# Side-chain swaps in an antibody Fv against the PqqA binding protein

The target is the PqqA binding protein of Alphaproteobacteria, possibly a single domain of it: MITAQSQPALSRGVKLRFDQAREAWVLLAPERMFALDQPSTEILKLVDGERTVEAISDDLAARFNAPRDVILADVVTFLEDLRQKGAVRS

The starting design is an antibody Fv: VH: EVQLVESGGGVVQPGGSLRLSCVASGFTFSSYSMNWVRQAPGKGLEWVAFVWKNSGFKYYAESVRGRFTISRDDSKNTVFLQMDSLRPEDTAIYYCAKDARGDGLSETANYLDHWGQGTLVTVSS VL: QSALTQPASVSGSPGQSITISCTGTTSEVRNLGYVSWYQQHPGKAPKAIIFDDSKRPSGISNRFSGSKFGNTASLTISGLQAEDEADYYCAADSRSEPVLFGGGTKVTVL

Structure prediction before any mutation:
């Protein structure tokens, strides 16, 4: 389960890549490619196996000028969903 | 059946305020991002605002930044647009529109798959 | 101002094919991202007819087809019918906005 203290990373074989032809970020997995929306992209850019979820959320709350506790809940919910789907590990 | 029903439009003087509501049904509202798109009389479509399926992430068109606030209440299946410091150029039909993608992972690109019928906002003295 | 350029109008006779172009500018869109198309009849809400460049939502006739080459997307309406008379908008991602609409094209059936 993802918590504020988790240090999430992309699962083995999963990569975040900028697709120059589409000018869009995608999430590459074995035999699959996922289109990302803008909030998902911003979160995943900070997922590096070293930053805590709290640190990721502090960065995003400042950049979006949004309440920190709201961003933290959003980030935890998003990353937990991706963990259950096998795209994120912690 | 997905339905989006806008309300809250009306006639207001420049500098005034209005709050639009869009009540959603027929889908799991909390799983989808929502948008406001407007169309001035005789003009094209203009995207206005976006709120992610999680309410902390919001985006605004430059023409409305600092004056409009999008929000959502998932317990009421409702997205809102608070419009302050209204100007004559804000006169338009305002549509509520749903993103097609629910989950964060999809192989298909996003688009606006369902639209309400719109609510008219007129800003004039 | 739209960074996606569409012709203001296109016309055709019943049974013909017409094509509507949608071109991004190099100042804001170096290449088009994913493109969707919306049909709007007078007094009605827009309706999605193409997404992901070329896919059709359920219930949309196969007379509507989409394509993309380089920085230009195209919507083709084959077997033109009177009910196809409407405004058509392309939309794509931009660097600054989740959705960027073209200026719209009025299709007239002669």
């Amino acid at each position: 389960m993802i918590t504020a203290q988790s240090q999430p990373a992309l699962s083995r074989g999963v990569k975040l890549r900028f697709d120059q032809a589409r000018e869009a970020w995608v999430l590459l997995a074995p035999e699959r490619m996922f289109a990302l929306d803008q909030p998902s992209t911003e979160i995943l850019k900070l997922v590096d196996g070293e930053r805590t979820v709290e640190a990721i959320s502090d960065d995003l709350a400042a950049r979006f000028n949004a309440p920190r506790d709201v961003i933290l809940a959003d980030v935890v919910t998003f990353l937990e969903d991706l963990r259950q789907k096998g795209a994120v590990r912690s | 059946e997905v339905q989006l029903v806008e309300s809250g439009g009306g006639v207001v003087q420049p500098g005034g305020s209005l709050r639009l509501s869009c009540v959603a049904s027929g889908f799991t509202f909390s799983s989808y991002s929502m948008n406001w798109v407007r169309q001035a009389p005789g003009k094209g479509l203009e995207w206005v605002a976006f709120v992610w399926k999680n309410s902390g992430f919001k985006y605004y068109a430059e023409s409305v930044r600092g004056r409009f606030t999008i929000s959502r209440d998932d317990s009421k299946n409702t997205v809102f647009l608070q419009m302050d410091s209204l100007r004559p150029e804000d006169t338009a039909i305002y549509y509520c529109a749903k993103d097609a993608r629910g989950d964060g992972l999809s192989e298909t690109a996003n688009y606006l798959d369902h639209w309400g019928q719109g609510t008219l906002v007129t800003v004039s003295s | 101002q739209s960074a996606l350029t569409q012709p203001a109008s296109v016309s055709g006779s019943p049974g013909q094919s017409i094509t509507i172009s949608c071109t991004g500018t190099t100042s804001e869109v170096r290449n088009l991202g994913y493109v969707s198309w919306y049909q709007q009849h007078p007094g009605k809400a827009p309706k999605a007819i193409i997404f992901d460049d070329s896919k059709r939502p359920s219930g949309i006739s196969n007379r509507f087809s989409g394509s993309k080459f380089g920085n230009t997307a195209s919507l083709t309406i084959s077997g033109l019918q009177a009910e196809d008379e409407a405004d058509y908008y392309c939309a794509a991602d931009s660097r600054s906005e989740p959705v960027l609409f073209g200026g719209g094209t009025k299709v007239t059936v002669l």

Numbering runs sequentially along each chain. Antibody residues are marked VH or VL, and unmarked residues belong to the target. All structures and binding outcomes here come from prediction rather than experiment.

The site has a helical face, where Pro39, Ile43, Ile71 and Phe78 lie among the acidic Asp37, Asp74 and Asp81, and a neighbouring region of strands and loops bearing Arg22, Glu23, Arg32, Phe34 and Ala35. Initially, CDR-H2 covers the helices, CDR-H3 runs alongside Phe34 and Ala35, and VL reaches Arg22, Glu23 and Gln38. Each round is compared with the baseline, the best design so far.

## Round 1: VH p.Glu107Asp and VH p.Ala109Glu

In CDR-H3, VH Glu107 forms a salt bridge with Arg32 and rests against Phe34, while VH Ala109 grazes Ala35. The pair of swaps is predicted to diminish binding sharply and is discarded. Neither new residue holds a contact, and the backbone hydrogen bond between VH Ser106 and Ala35 disappears. The shorter acid may lack reach, or the added charge may displace the loop.

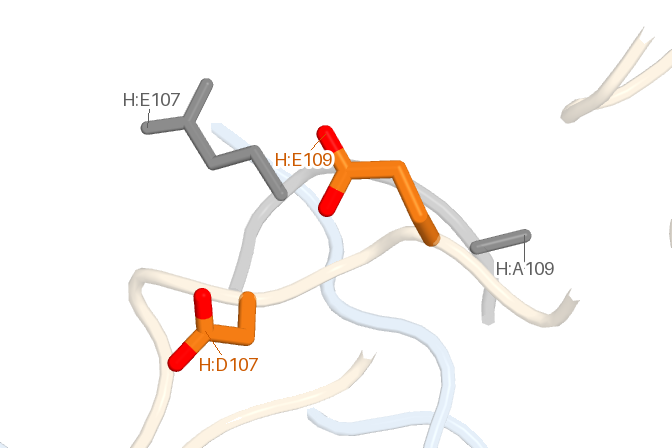
VH p.Glu107Asp and VH p.Ala109Glu, with the old binder overlaid on the new pose; old side chains are gray, new ones orange and target residues blue, though none is near enough here. Throughout, dashed lines are the polar contacts of just the one model drawn; a bond that most other predictions lack is treated as absent in the text.

## Round 2: VH p.Asn54Tyr

VH Asn54, in CDR-H2, touches Asp74. Tyrosine is expected to enhance affinity, and the variant becomes the baseline. The ring extends across Asp74, Thr77 and Phe78, and this wider coverage of the helix probably outweighs the loss of VL's polar links to Glu23.

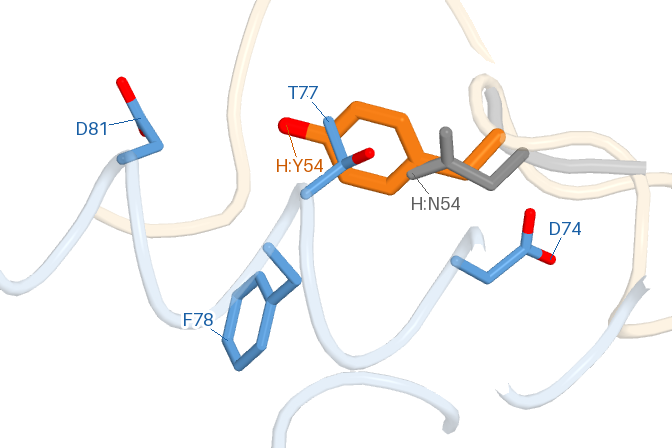
VH p.Asn54Tyr beside Asp74, Thr77, Phe78 and Asp81.

## Round 3: VH p.Tyr54Pro, VH p.Gly56Leu and VH p.Arg101Met

VH Tyr54 covers Asp74, Thr77 and Phe78, the VH Gly56 backbone hydrogen-bonds to Asp74, and VH Arg101 in CDR-H3 bonds to the Ala35 backbone. The variant is expected to be a much weaker binder and is dropped. Proline retains only Asp74, leucine adds Ile71, and methionine lies along Ala35 to Asp37 without the hydrogen bond. Losing the ring and constraining CDR-H2 are both plausible causes.

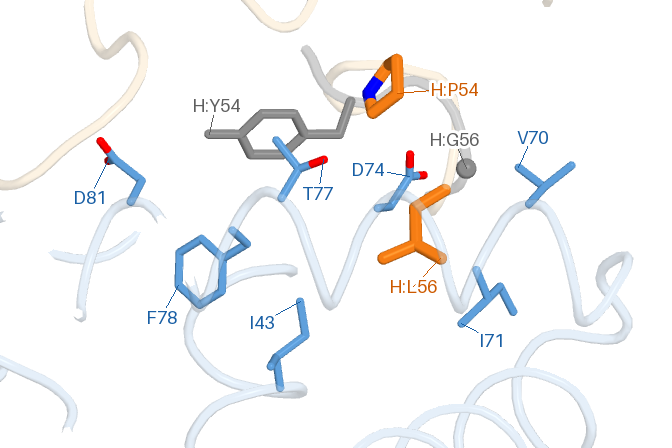
VH p.Gly56Leu and VH p.Tyr54Pro near Ile71, Asp74, Thr77 and Phe78.

## Round 4: VL p.Val99Thr

VL Val99, in CDR-L3, has no lasting contact with the target. Predicted binding is essentially unchanged, so the baseline keeps valine. The similarly sized threonine also stays clear of the target, which probably explains the tolerance.

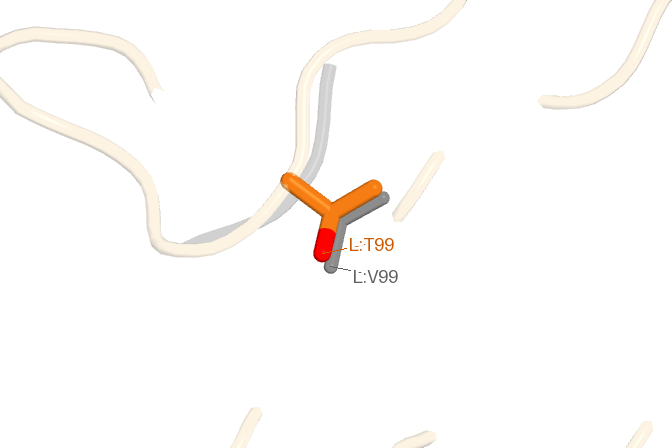
VL p.Val99Thr, with no target residue close enough to draw.

## Round 5: VH p.Trp52Tyr

VH Trp52, in CDR-H2, hydrogen-bonds to Asp37 and nestles against Pro39, Ile43 and Phe78. This swap alone is expected to reduce affinity greatly, and tryptophan stays. Tyrosine still touches Asp37 and Pro39, but bonds to Ser40 instead and loses Ile43 and Phe78. The larger indole seems able to fill the hydrophobic patch while donating a hydrogen bond at its edge.

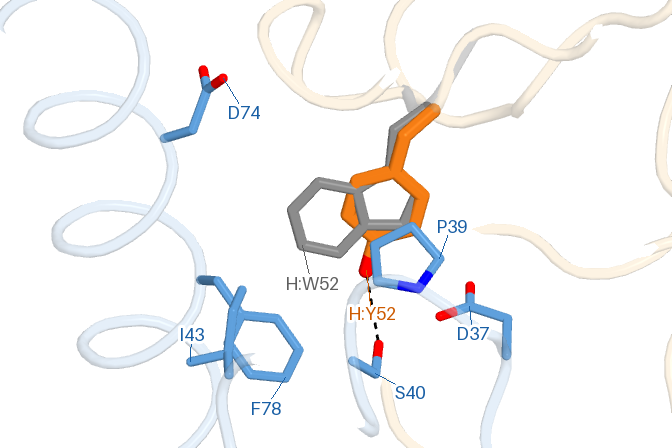
VH p.Trp52Tyr among Asp37, Pro39, Ser40, Ile43 and Phe78.

## Round 6: VH p.Tyr54Glu and VL p.Leu32Gly

VH Tyr54 lies over Asp74, Thr77 and Phe78, whereas VL Leu32 in CDR-L1 only brushes Arg22. The swaps are predicted to diminish binding severely and are not kept. No reliable pose emerges, so new contacts cannot be assigned. Repulsion of glutamate by Asp74 and Asp81 is plausible, although glycine could also loosen CDR-L1.

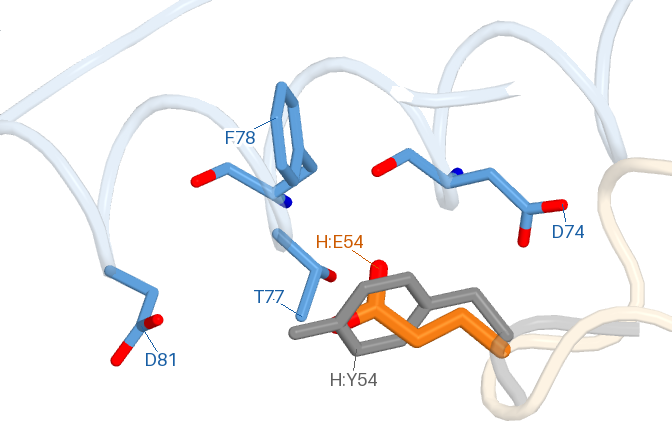
VH p.Tyr54Glu, overlaid on the earlier pose, with Asp74, Thr77, Phe78 and Asp81.

## Round 7: VH p.Trp52Asn, VH p.Tyr54Glu and VH p.Tyr59Val

These CDR-H2 aromatics span the helical face: VH Trp52 and VH Tyr54 share Phe78, and VH Tyr59 meets Gln38, Pro39 and Phe64. The result is expected to be a far weaker binder, and the baseline stands. The complex cannot be modelled with confidence. Removing so much aromatic surface probably undermines the loop's fit, but no single swap can be blamed.

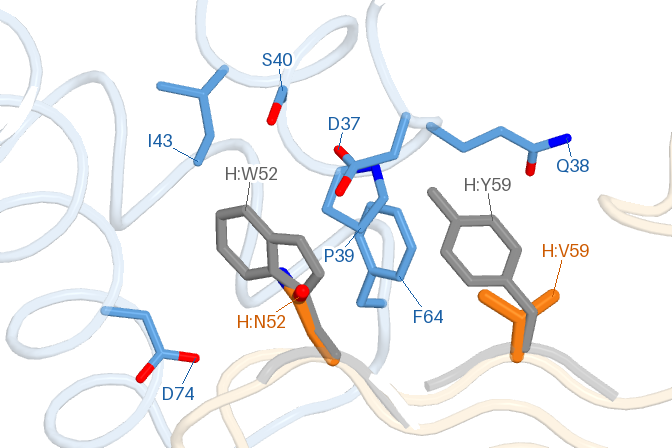
VH p.Trp52Asn and VH p.Tyr59Val, overlaid on the earlier pose, near Asp37, Gln38, Pro39 and Phe64.

## Round 8: VH p.Trp52Phe and VL p.Tyr34Asn

VH Trp52 links Asp37 to the hydrophobic patch, while VL Tyr34 in CDR-L1 hydrogen-bonds to Arg22 and touches Ala35. Together the swaps are expected to reduce affinity steeply and are rejected. Phenylalanine keeps only Pro39, and asparagine preserves the Arg22 bond without the packing. The smaller VH ring, which lacks a donor, may well contribute.

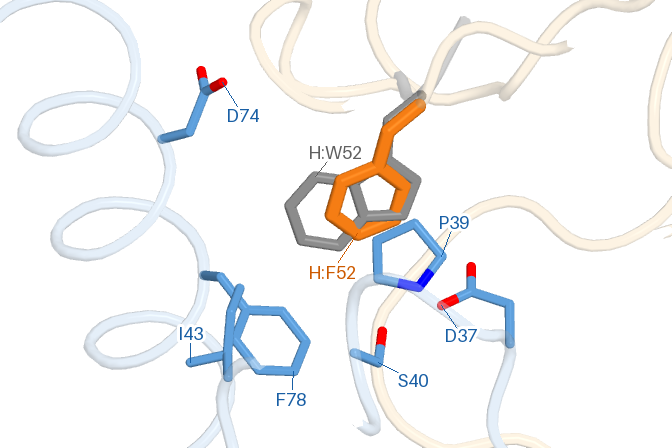
VH p.Trp52Phe with Asp37, Pro39, Ile43 and Phe78.

## Round 9: VH p.Ala100Ser, VH p.Arg101Gln and VL p.Glu97Gly

VH Ala100 makes no stable contact, VH Arg101 bonds to the Ala35 backbone, and VL Glu97 in CDR-L3 bonds through its own backbone to Gln38. The combination is predicted to boost binding, and all three swaps enter the baseline. Both hydrogen bonds survive, serine stays off the target, and VH Trp52 shifts its packing from Asp37 to Asp74. These contacts do not clearly explain the gain.

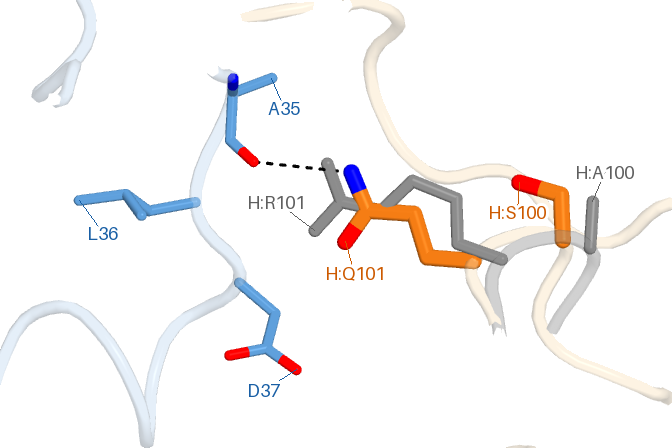
VH p.Arg101Gln and VH p.Ala100Ser beside Ala35, Leu36 and Asp37.

## Round 10: VH p.Gly56Leu and VL p.Tyr34Trp

VH Gly56 offers its backbone to Asp74, and VL Tyr34 now rests on Arg22, Ala24 and Ala35. Enlarging both is predicted to diminish binding greatly, so neither swap is retained. Leucine keeps the backbone bond and tryptophan adds Val26, but VH Trp52 and VH Phe57 lose their packing against Asp74, and VH Gln101 its bond to Ala35. The added bulk may push neighbours out of place.

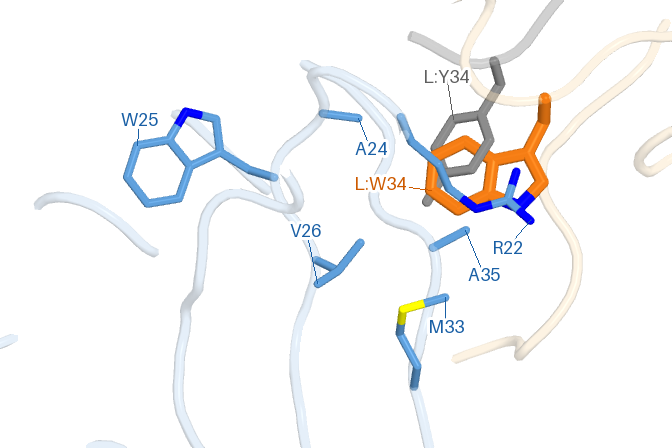
VL p.Tyr34Trp near Arg22, Ala24, Val26 and Ala35.

## Round 11: VH p.Leu105Phe, VL p.Asn31Ser and VL p.Tyr34Phe

VH Leu105, in CDR-H3, sits among Leu27, Phe34 and Leu82. VL Asn31 touches Phe18, and VL Tyr34 meets Arg22, Ala24 and Ala35. The variant is expected to be a weaker binder and is set aside. VH Phe105 adds Lys85 and Ala87, serine moves to Glu23, and VL Phe34 keeps tyrosine's partners. The contacts offer no clear cause, and touching more of the target evidently guarantees nothing.

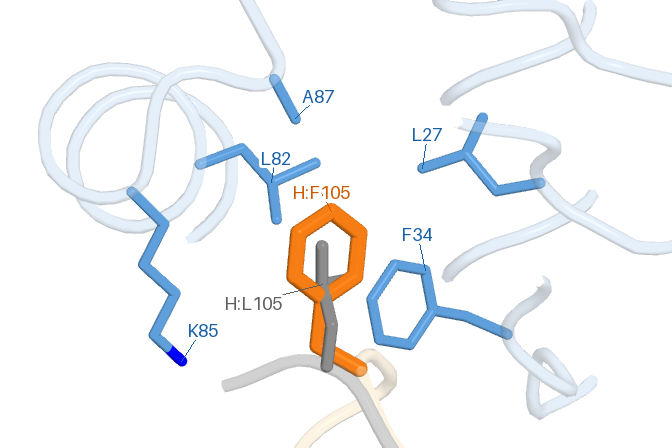
VH p.Leu105Phe among Leu27, Phe34, Leu82, Lys85 and Ala87.

## Round 12: VH p.Gly56Tyr, VH p.Leu105Ile and VL p.Pro98Asn

VH Gly56 bonds to Asp74, VH Leu105 occupies its hydrophobic cluster, and VL Pro98 in CDR-L3 leans on Gln38. These swaps are expected to reduce affinity sharply and are dropped. Tyrosine reaches Val70, but isoleucine loses Leu27, and CDR-L3 gives up packing and backbone bonds at Gln38. Altered loop shapes are a likely cost of replacing both a glycine and a proline.

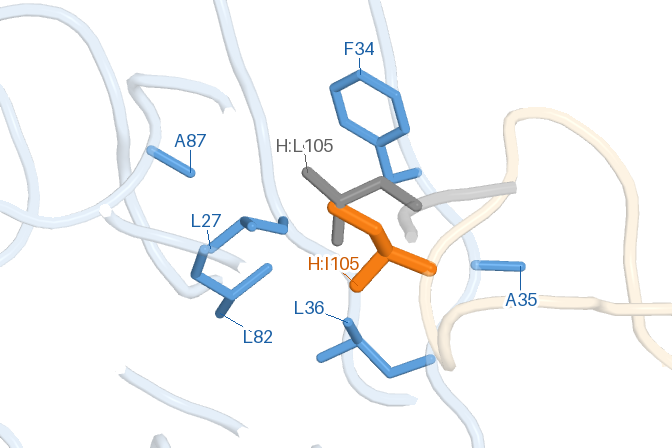
VH p.Leu105Ile with Leu27, Phe34 and Leu82.

## Round 13: VL p.Arg30Lys

VL Arg30, in CDR-L1, makes only glancing contact with Glu23. Affinity is expected to stay about level, and the baseline keeps arginine. Lysine conserves the charge and finds no regular partner, consistent with a peripheral position.

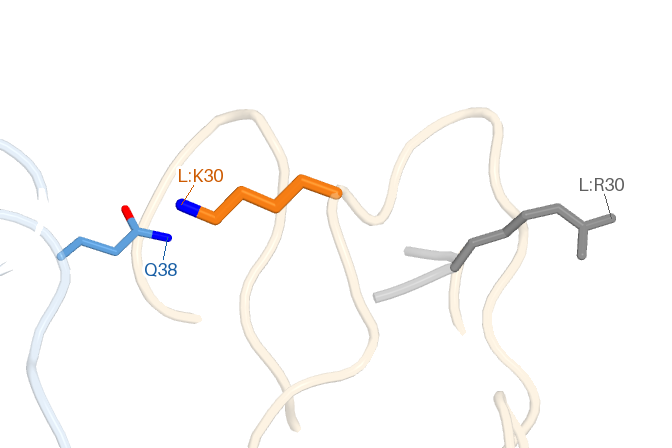
VL p.Arg30Lys, with the old binder overlaid on the new pose and Gln38 drawn.

## Round 14: VH p.Phe57Ile and VL p.Tyr34Leu

VH Phe57, in CDR-H2, contacts Pro39, Ile43, Leu60, Phe64, Ile71 and Asp74, while VL Tyr34 covers Arg22, Ala24 and Ala35. The variant is expected to be a stronger binder and becomes the baseline. Isoleucine retains Pro39, Ile71 and Asp74, including a backbone bond to the last, and leucine retains only Arg22.

Elsewhere, VH Tyr54 gains a hydrogen bond to Asp81, the VH Glu107 backbone bonds to Arg22, and framework VL Lys68 pairs with Glu23, while VH Gln101 and CDR-L3 lose bonds to Ala35 and Gln38. The smaller side chains may let the Fv settle differently, though their separate effects are unknown.

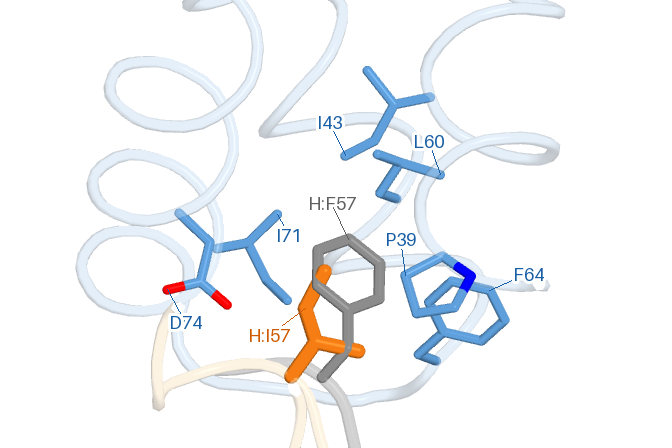
VH p.Phe57Ile among Pro39, Ile43, Leu60, Phe64, Ile71 and Asp74.

## Round 15: VH p.Gly56Val

VH Gly56 still engages Asp74 through its backbone. Valine is predicted to diminish binding severely, so glycine remains. The bond persists and valine adds packing against Val70 and Asp74, yet the recently gained links to Arg22 and Glu23 vanish. Since leucine and tyrosine here also accompany large losses, the turn probably needs a backbone geometry or close approach that glycine allows.

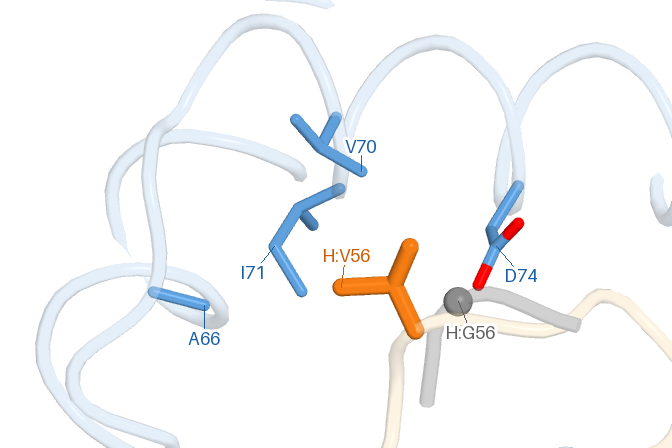
VH p.Gly56Val beside Ala66, Val70, Ile71 and Asp74.

## Round 16: VH p.Tyr54Leu, VH p.Leu105Val and VH p.Glu107Asp

VH Tyr54 lies along the helix and bonds to Asp81, VH Leu105 touches Phe34, Leu82 and Lys85, and VH Glu107 engages Arg22, Arg32 and Phe34. Shortening all three is expected to reduce affinity greatly, and the baseline holds. Leucine misses Asp81, valine reaches only Phe34, and aspartate keeps only the Arg32 salt bridge. Lost reach is the likely common cost.

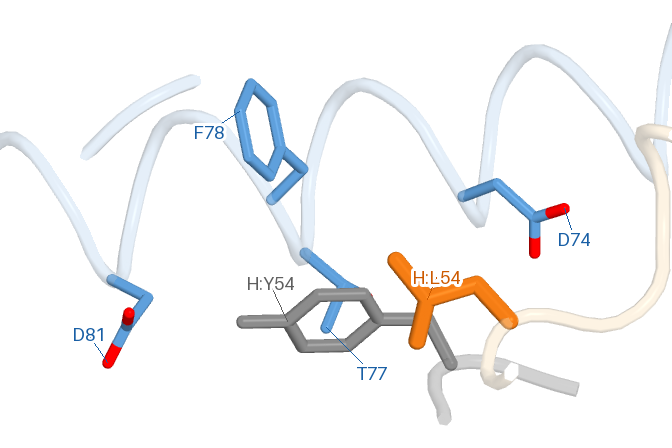
VH p.Tyr54Leu with Asp74, Thr77, Phe78 and Asp81.

## Round 17: VH p.Ser33His, VH p.Phe50Tyr and VL p.Gly97Met

VH Ser33 in CDR-H1 skims Asp37, VH Phe50 in CDR-H2 rests on Pro39, and VL Gly97 scarcely meets Gln38. The variant is expected to be a much weaker binder and is discarded. Histidine hydrogen-bonds to Asp37, while the other two residues keep similar contacts. However, VH Trp52 and VH Ile57 lose packing against Asp74, and VH Tyr54 its Asp81 bond, suggesting that extra bulk unseats CDR-H2.

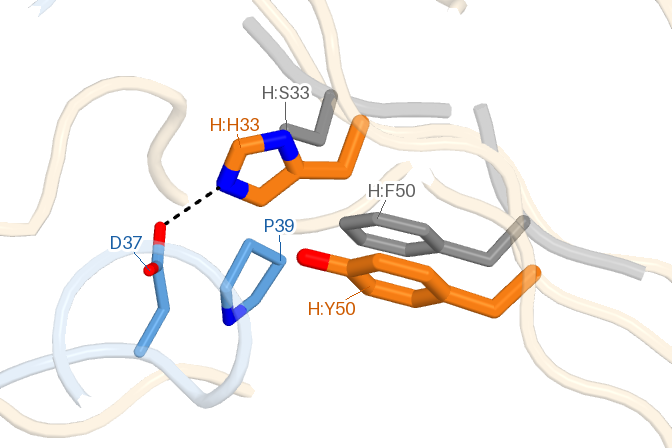
VH p.Phe50Tyr and VH p.Ser33His near Asp37 and Pro39.

## Round 18: VH p.Ser33Tyr and VL p.Gly33Arg

VH Ser33 lightly touches Asp37, as VL Gly33 in CDR-L1 does Arg22 and Glu23. The swaps are predicted to diminish binding drastically and are not adopted. The pose is too uncertain to yield contacts. Large side chains may crowd both positions, and the new arginine could be repelled by Arg22.

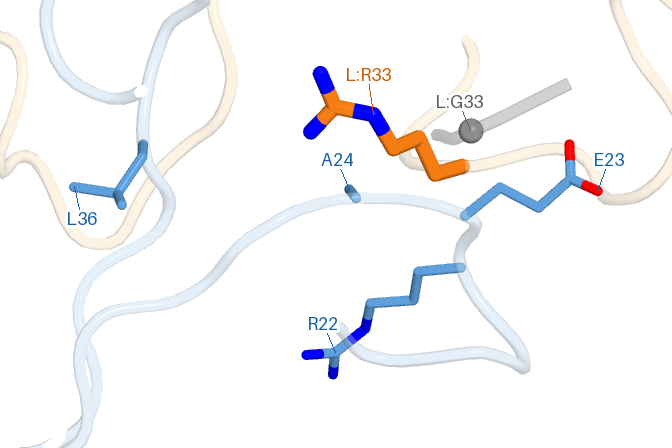
VL p.Gly33Arg with Arg22, Glu23, Ala24 and Leu36.

## The resulting design and the target's preferences

The best design overall is the baseline from round 14: VH: EVQLVESGGGVVQPGGSLRLSCVASGFTFSSYSMNWVRQAPGKGLEWVAFVWKYSGIKYYAESVRGRFTISRDDSKNTVFLQMDSLRPEDTAIYYCAKDSQGDGLSETANYLDHWGQGTLVTVSS VL: QSALTQPASVSGSPGQSITISCTGTTSEVRNLGLVSWYQQHPGKAPKAIIFDDSKRPSGISNRFSGSKFGNTASLTISGLQAEDEADYYCAADSRSGPVLFGGGTKVTVL

It carries VH p.Asn54Tyr, VH p.Phe57Ile, VH p.Ala100Ser, VH p.Arg101Gln, VL p.Tyr34Leu and VL p.Glu97Gly. It is expected to be a far stronger binder than the starting Fv, and its interface is modelled with confidence.

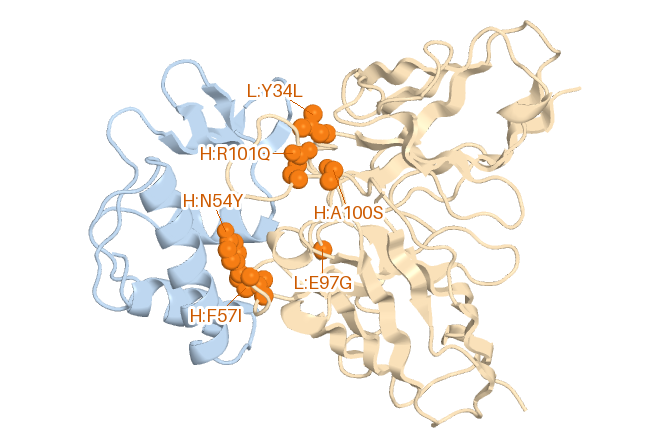
The final complex, with the target pale blue, the binder pale orange and side chains that differ from the start as orange spheres.

The predictions favor an interface built on CDR-H2. Single swaps support tryptophan at VH 52, joining Asp37 to the hydrophobic patch, tyrosine at VH 54, lying along the helix from Asp74 to Asp81, and glycine at VH 56. Combined swaps give more tentative support to leucine at VH 105 against Phe34 and Leu82, glutamate at VH 107 opposite Arg32, and medium-sized aliphatic residues at VH 57 and VL 34.

The predictions disfavor smaller rings at VH 52 and bulk at VH 56. Less certainly, they also disfavor an acid at VH 54, shortened CDR-H3 side chains at VH 105 and VH 107, and large residues at VH 33. A new local contact tends not to pay when it disturbs the fit of these anchoring positions.